# Minibinder substitutions against a Synechococcales alpha/beta hydrolase

Target: MPLRFGIAPIQTSAQRLAGHIEAAFGAREPIDILGFSMGGVIARTWIQQMGGHARTRRFLSLGSPQQGTLTAQPWPRRPLAGIADLKLGSALLRQLNADLSPLRDIDCCSYGTACDLMVVPGWHGVLPIGPRRMLPVWSHQQLLRHPAALDPLVADLLRP

Starting binder: GKEFKKFPKRLKKKLLKEAKKLAKSGGSEQLLVIAALEGMSDEEFAEQFKDSIVIPYKKKKKN

Co-folded model of the target and the binder:
Amino acid sequence: MPLRFGIAPIQTSAQRLAGHIEAAFGAREPIDILGFSMGGVIARTWIQQMGGHARTRRFLSLGSPQQGTLTAQPWPRRPLAGIADLKLGSALLRQLNADLSPLRDIDCCSYGTACDLMVVPGWHGVLPIGPRRMLPVWSHQQLLRHPAALDPLVADLLRP
Amino acid sequence: GKEFKKFPKRLKKKLLKEAKKLAKSGGSEQLLVIAALEGMSDEEFAEQFKDSIVIPYKKKKKN
């Protein structure tokens, strides 16, 4: 994960995501969104807190620490506010988990691996709503390359 | 890492391959996915990975 994603608070990065989506796809066009690692928490924040639910048909979360990760615990918020937002019990994750209603009408699916060293424990890599797939791959990075991860991901992206 | 940089092109290639396979089997929704992905360069698709991948969804227009 690029270090610069860990510096800004996740809510700041979600505002940037909102601007990129509007510039690329306009303000109203429905989208499917796939987030990897911190990117899946950024996308979730945009969806739940910044109006993204109104235009998101499908949200796929790939190896994202949606319930926090122990690997975030030793790092200080200054200068790593984005990483601190992924600590177990962070204020952001508590807010997102307290109100799941913006996700209710979205086709949500999340994917993790028990062998993840970036999302610990590995089952924290799944959303509290929607189908959850623990994939038989050996690392965080194999979620991006191994056929055992890519095949179900592509099938879900292509589902009507 | 290296896998994160390679992922967008890898995903686009696999999406196109599977969407074309499904379209041959009668999956007409996949024609819209194919058109959207073929309308982007690999670099344009990869640019969506700054924070997340975003794929525009368009329903098939009624005939």

All structures and outcomes here are computed predictions, and none has been checked by experiment.

## 1. Position 14

Is complex formation favoured or disfavoured by K to R at binder position 14?

Prediction: Neither. Arginine keeps lysine's salt bridge to target D151 but loses its packing against L150 and V154, so the shared charge may matter most. The starting binder remains the template, the best design so far.

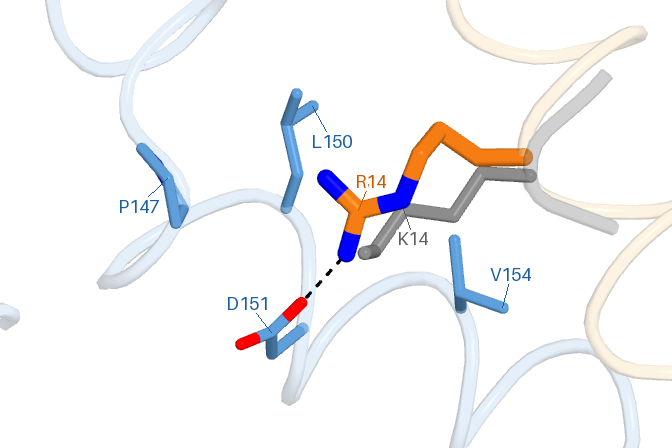
K to R at position 14 near target L150, D151 and V154, with the old side chain gray, the new orange and the target's residues blue. Only one of the repeated predictions is pictured each time, with dashes for its possible hydrogen bonds; the text goes by what most predictions agree on, which may be fewer bonds.

## 2. Position 57

Would a variant with Y to E at position 57 outcompete the template?

Prediction: No, it would plausibly lose badly. This loop tyrosine lies against target P30, I31 and R57, hydrogen-bonding to R57 and the P30 backbone. The variant cannot be placed reliably, suggesting that a charge complementary to R57 cannot replace the ring.

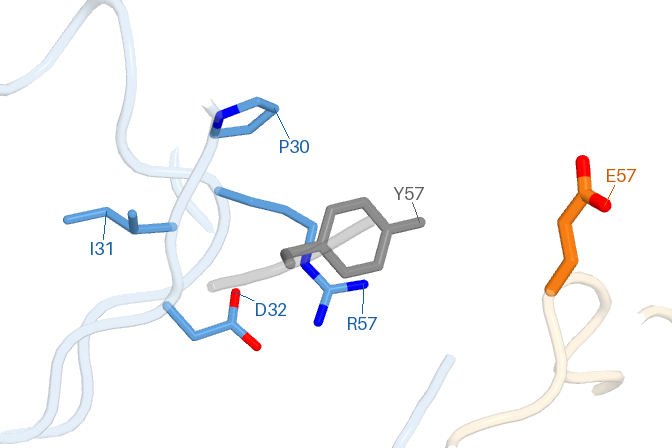
Y to E at position 57, overlaid on the template's pose near target P30, I31 and R57.

## 3. Position 14

What does K to L at position 14 do to affinity?

Prediction: Reduces it sharply. No dependable pose emerges. Leucine could suit target L150 and V154 but cannot pair with D151, which again points to the positive charge.

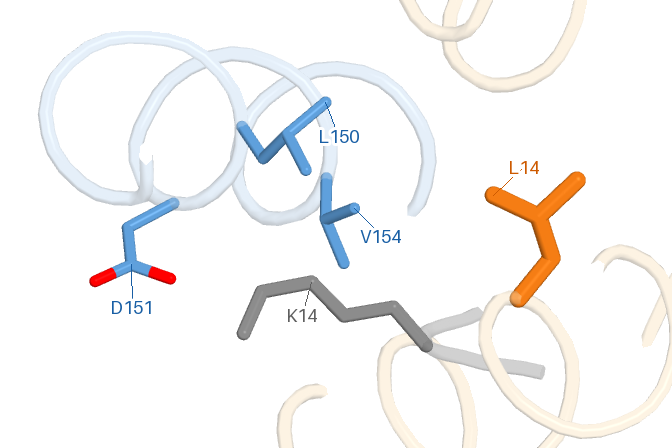
K to L at position 14, overlaid on the template's pose near target L150, D151 and V154.

## 4. Position 10

R to Q at position 10: keep or toss?

Prediction: Toss; binding worsens greatly. From the binder's first helix, arginine hydrogen-bonds to the backbone of target L144 and rests against R145 and L150. The variant's placement is uncertain, but shorter, neutral glutamine may fail to make that bond.

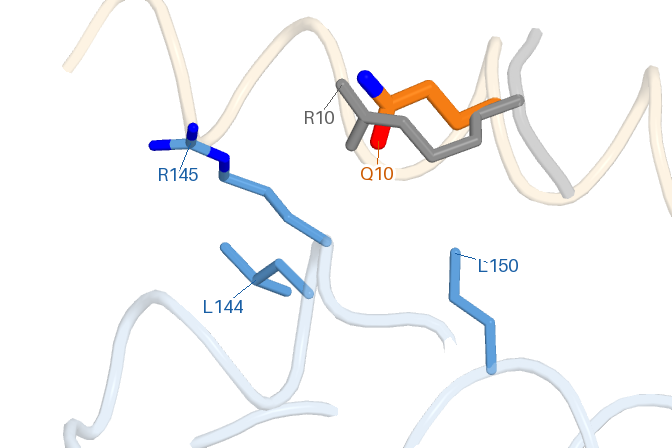
R to Q at position 10 near target L144, R145 and L150.

## 5. Positions 22, 30 and 57

Is complex formation favoured by L to S at position 22, Q to H at position 30 and Y to L at position 57?

Prediction: Strongly disfavoured. Binder L22 touches target L158, Q30 hydrogen-bonds to that residue's backbone, and Y57 covers target P30, I31 and R57. With all three changed and no trustworthy pose, the blame cannot be divided.

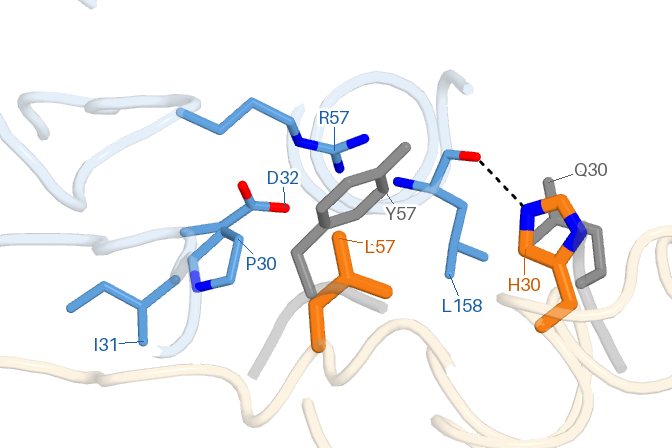
Q to H at position 30 and Y to L at position 57 near target P30, R57 and L158.

## 6. Position 15

Would L to V at position 15 let the variant outcompete the template?

Prediction: No, it would plausibly lose. Leucine reaches from the first helix to the target's nonpolar V154, L157 and L158. Valine is shorter and less suited to helices, which might matter, but the pose is too uncertain to tell.

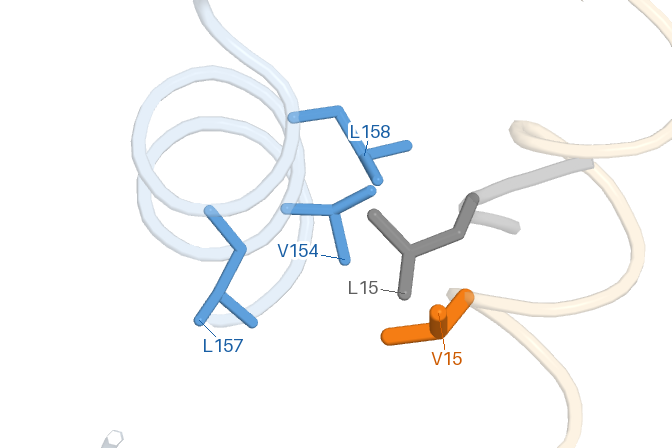
L to V at position 15 near target V154, L157 and L158.

## 7. Positions 15, 19 and 55

How does affinity respond to L to I at position 15, A to G at position 19 and I to V at position 55?

Prediction: It falls. Binder L15 sits on the same nonpolar patch, A19 grazes target L158, and I55 pairs by its backbone with target D32. Glycine may loosen the helix, though no substitution is isolated and the pose is unresolved.

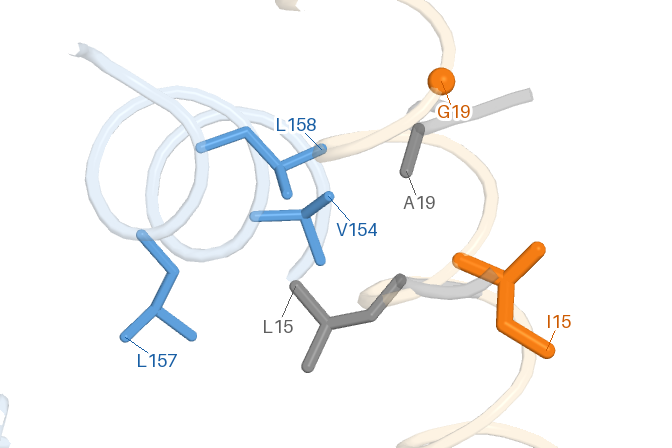
L to I at position 15 and A to G at position 19, overlaid on the template's pose near target V154, L157 and L158.

## 8. Positions 3, 7 and 55

E to D at position 3, F to M at position 7 and I to P at position 55: keep or toss?

Prediction: Toss; binding is far weaker. Binder E3 forms a salt bridge with target R145, and F7 nestles among L34, L144, L150 and L153. Proline lacks the backbone NH that strand pairing with target D32 may need. Any of these changes could explain why no clear pose forms.

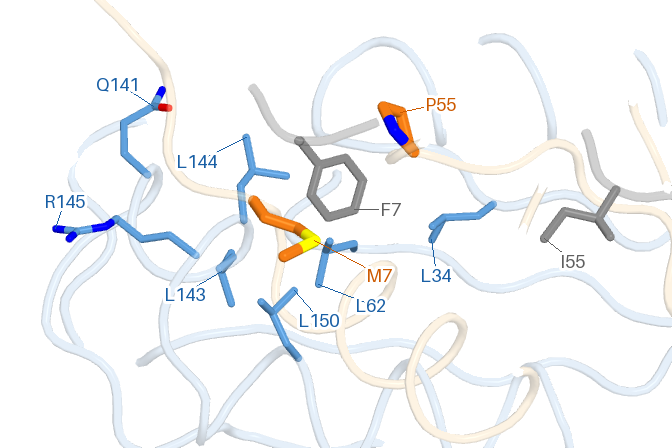
F to M at position 7 and I to P at position 55, overlaid on the template's pose near target L34, L144 and L150.

## 9. Positions 14, 33 and 52

Is complex formation favoured by K to R at position 14, V to I at position 33 and S to I at position 52?

Prediction: Favoured. R14 retains the bridge to target D151. In the second helix, binder I33 settles against target L158, which valine only brushed. On the strand, I52 gives up serine's hydrogen bond to target G39 and packs against L17, I33, G39 and I42. Binder F49 also gains target R16, L17 and H20.

R14 alone changed little, so added nonpolar contact probably helps, though neither isoleucine is tested separately. This variant becomes the template.

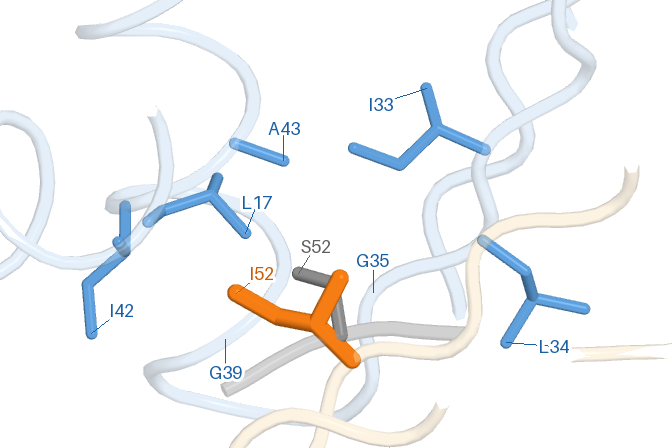
S to I at position 52 near target L17, I33, G39 and I42.

## 10. Position 15

Would a variant with L to K at position 15 outcompete the new template?

Prediction: No, it would plausibly trail far behind. It finds no convincing pose, perhaps because leucine's place against target V154, L157 and L158 offers no partner for a charge.

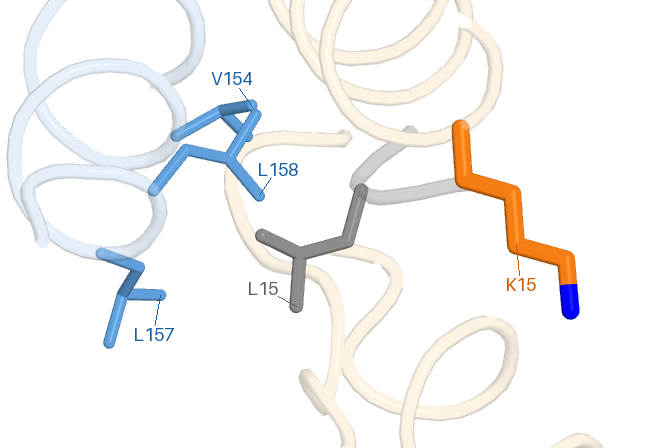
L to K at position 15, overlaid on the template's pose near target V154, L157 and L158.

## 11. Position 10

What does R to K at position 10 do to affinity?

Prediction: Reduces it. Lysine loses the hydrogen bond to target L144 and only skims R145 and L150. Together with the glutamine result, this suggests that arginine's reach and guanidinium group matter beyond charge alone.

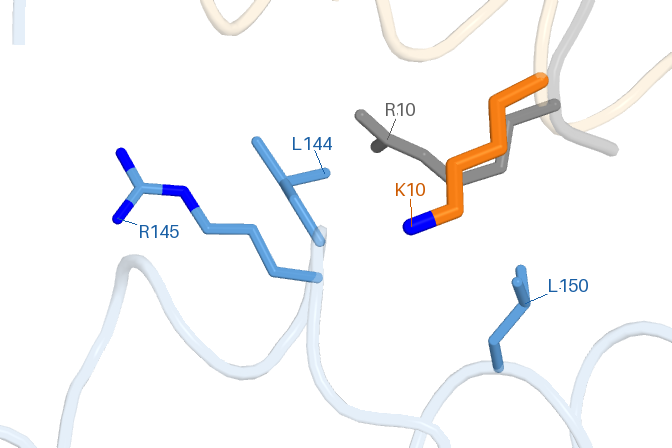
R to K at position 10 near target L144, R145 and L150.

## 12. Position 50

K to M at position 50: keep or toss?

Prediction: Either; binding is about the same. This loop lysine touches target F5 and hydrogen-bonds to S13, but sits near positively charged R16. Methionine keeps F5, adds I42 and sheds both the bond and the repulsion, changes that may cancel. The template retains lysine.

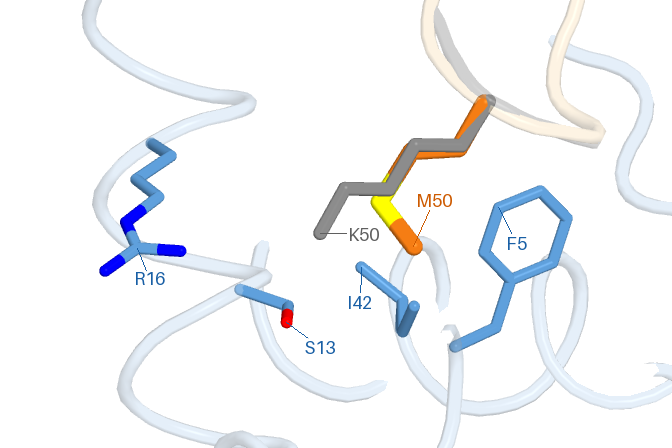
K to M at position 50 near target F5, S13, R16 and I42.

## 13. Positions 4, 14 and 30

Is complex formation favoured by F to N at position 4, R to K at position 14 and Q to E at position 30?

Prediction: Strongly disfavoured. The pose becomes unreliable. Lysine served equally well beside target D151 earlier, so suspicion falls on losing binder F4's contact with target F36 and L144, or on placing a negative charge near target L158.

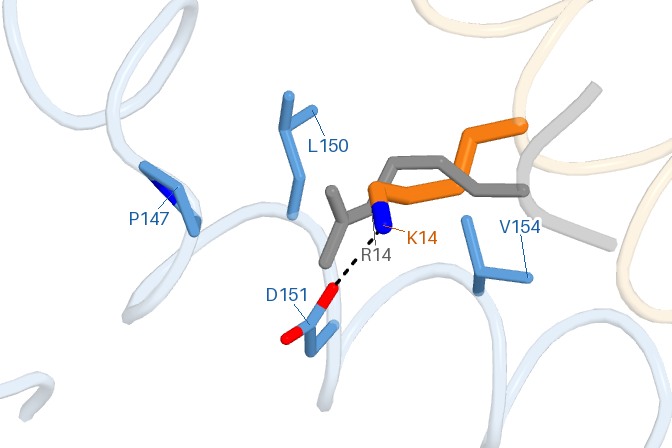
R to K at position 14 near target L150, D151 and V154.

## 14. Position 7

Would F to L at position 7 give a variant that outcompetes the template?

Prediction: No, it would plausibly lose by a wide margin. Phenylalanine occupies a pocket of target leucines: L34, L144, L150 and L153. The variant has no settled pose, suggesting that a smaller nonpolar side chain fills it poorly.

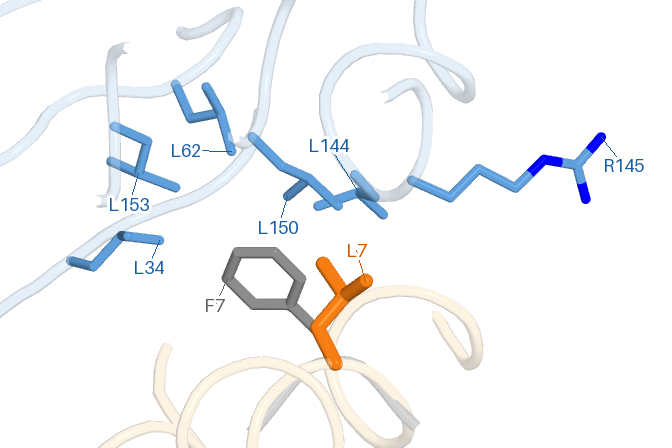
F to L at position 7, overlaid on the template's pose near target L34, L144, L150 and L153.

## 15. Position 32

What happens to affinity with L to P at position 32?

Prediction: It rises. Neither residue makes lasting target contact from the second helix. Elsewhere, binder M40 gains target F25 and Y57 gains a hydrogen bond and packing with D32, while F7 loses L150 and A19 loses L158. Proline may shift the fold, but the contacts leave the cause open. This variant becomes the template.

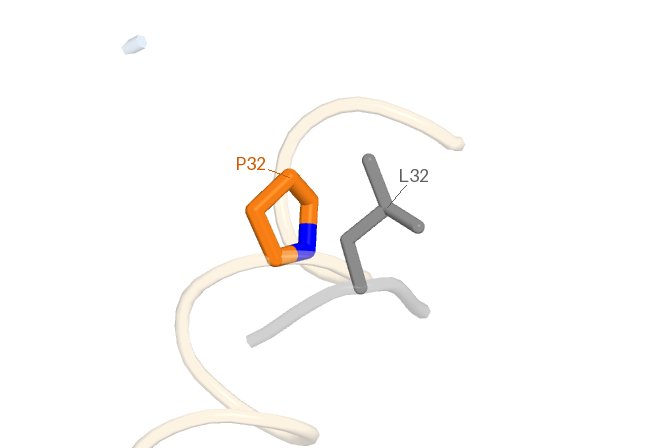
L to P at position 32, with the old binder overlaid on the new pose.

## 16. Position 8

P to A at position 8: keep or toss?

Prediction: Keep; binding improves. This position also makes no steady contact, but alanine may regularize the first helix. Binder F7 and L11 gain target L150 and L22 gains L158, although R10 loses its packing on R145 and L150. The template now includes A8.

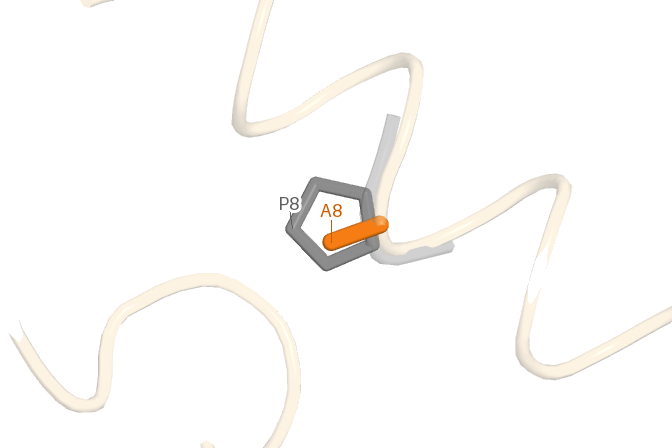
P to A at position 8, with no target residue close enough to draw.

## 17. Position 51

Is complex formation favoured or disfavoured by D to N at position 51?

Prediction: Neither. Both loop residues touch target F36 and pair with its backbone, a bond that needs no side-chain charge. Asparagine adds contact with target F5 without clear benefit, and the template keeps aspartate.

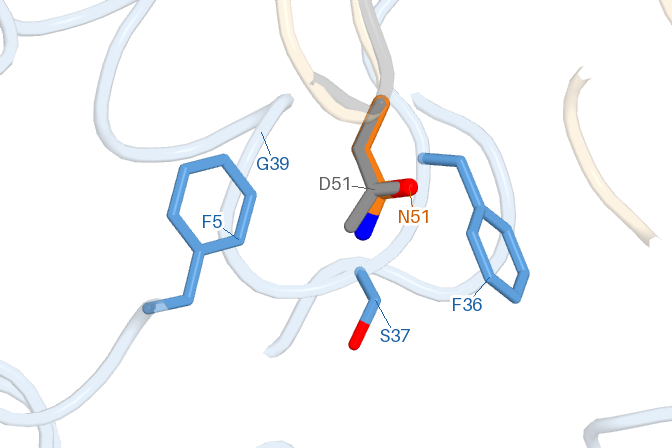
D to N at position 51 near target F5 and F36.

## 18. Positions 15, 22 and 58

Would L to T at position 15, L to I at position 22 and K to H at position 58 outcompete the template?

Prediction: Plausibly not; they look evenly matched. Binder T15 keeps target L157 and L158 but loses V154, and I22 largely withdraws from L158. Binder H58 packs against target E29, which lysine only hydrogen-bonded through the backbone, and binder I33 gains L157. These gains may offset the losses, but the contacts do not settle why threonine is tolerated when valine was not. The template is unchanged.

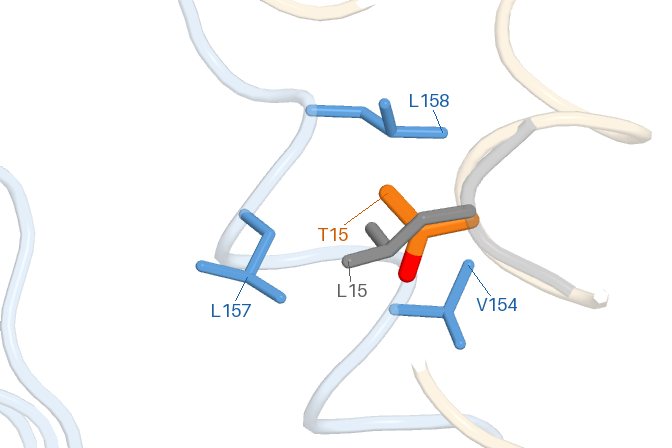
L to T at position 15 near target V154, L157 and L158.

## 19. Positions 7, 11 and 15

What do F to Y at position 7, L to I at position 11 and L to N at position 15 do to affinity?

Prediction: Reduce it sharply. Binder F7, L11 and L15 line a nonpolar face running from target L34 and L62 to L157 and L158. Burying a hydroxyl or amide there could be costly, but the pose is doubtful and no substitution can be singled out.

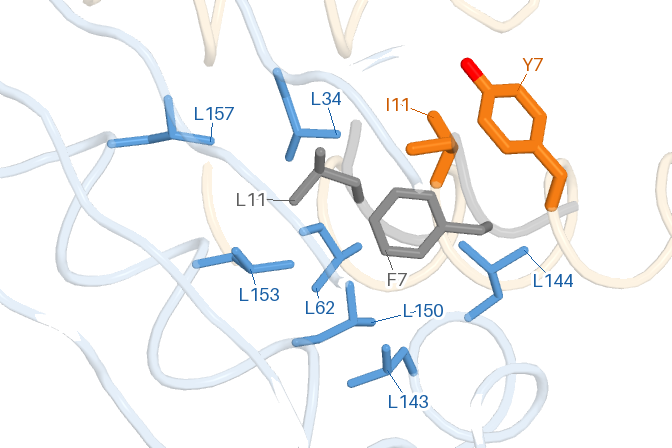
F to Y at position 7 and L to I at position 11, overlaid on the template's pose near target L34, L62, L150 and L157.

## The best design

Variant 16 carries A8, R14, P32, I33 and I52. It has a confidently modelled interface and is predicted to bind far better than the starting binder.

Sequence: GKEFKKFAKRLKKRLLKEAKKLAKSGGSEQLPIIAALEGMSDEEFAEQFKDIIVIPYKKKKKN

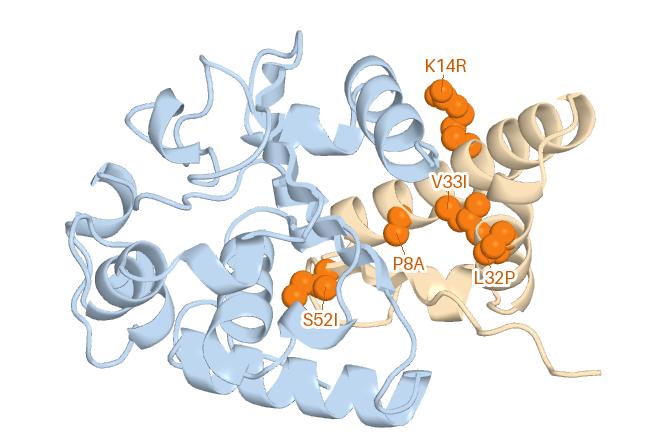
The final complex, with the target pale blue, the binder pale orange and side chains that differ from the start as orange spheres.

## What this target wants

The predictions favor a nonpolar helical face, with binder F7 in the target's leucine pocket, F4 and L11 alongside, and L15 against V154, L157 and L158. They also favor arginine at position 10 for the backbone of target L144, and lysine or arginine at position 14 for D151.

Binder residues 53 and 55 pair by their backbones with target L34 and D32, flanked by nonpolar I52 and V54, and Y57 supplies a ring against target P30, I31 and R57. Away from the interface, the predictions prefer alanine at position 8 and proline at position 32, while positions 50 and 51 allow some latitude.

The models argue against shrinking F7, replacing R10, removing the charge at position 14, or putting lysine at position 15 or glutamate at position 57. Proline in the pairing strand is also suspect, though it appears only alongside other substitutions.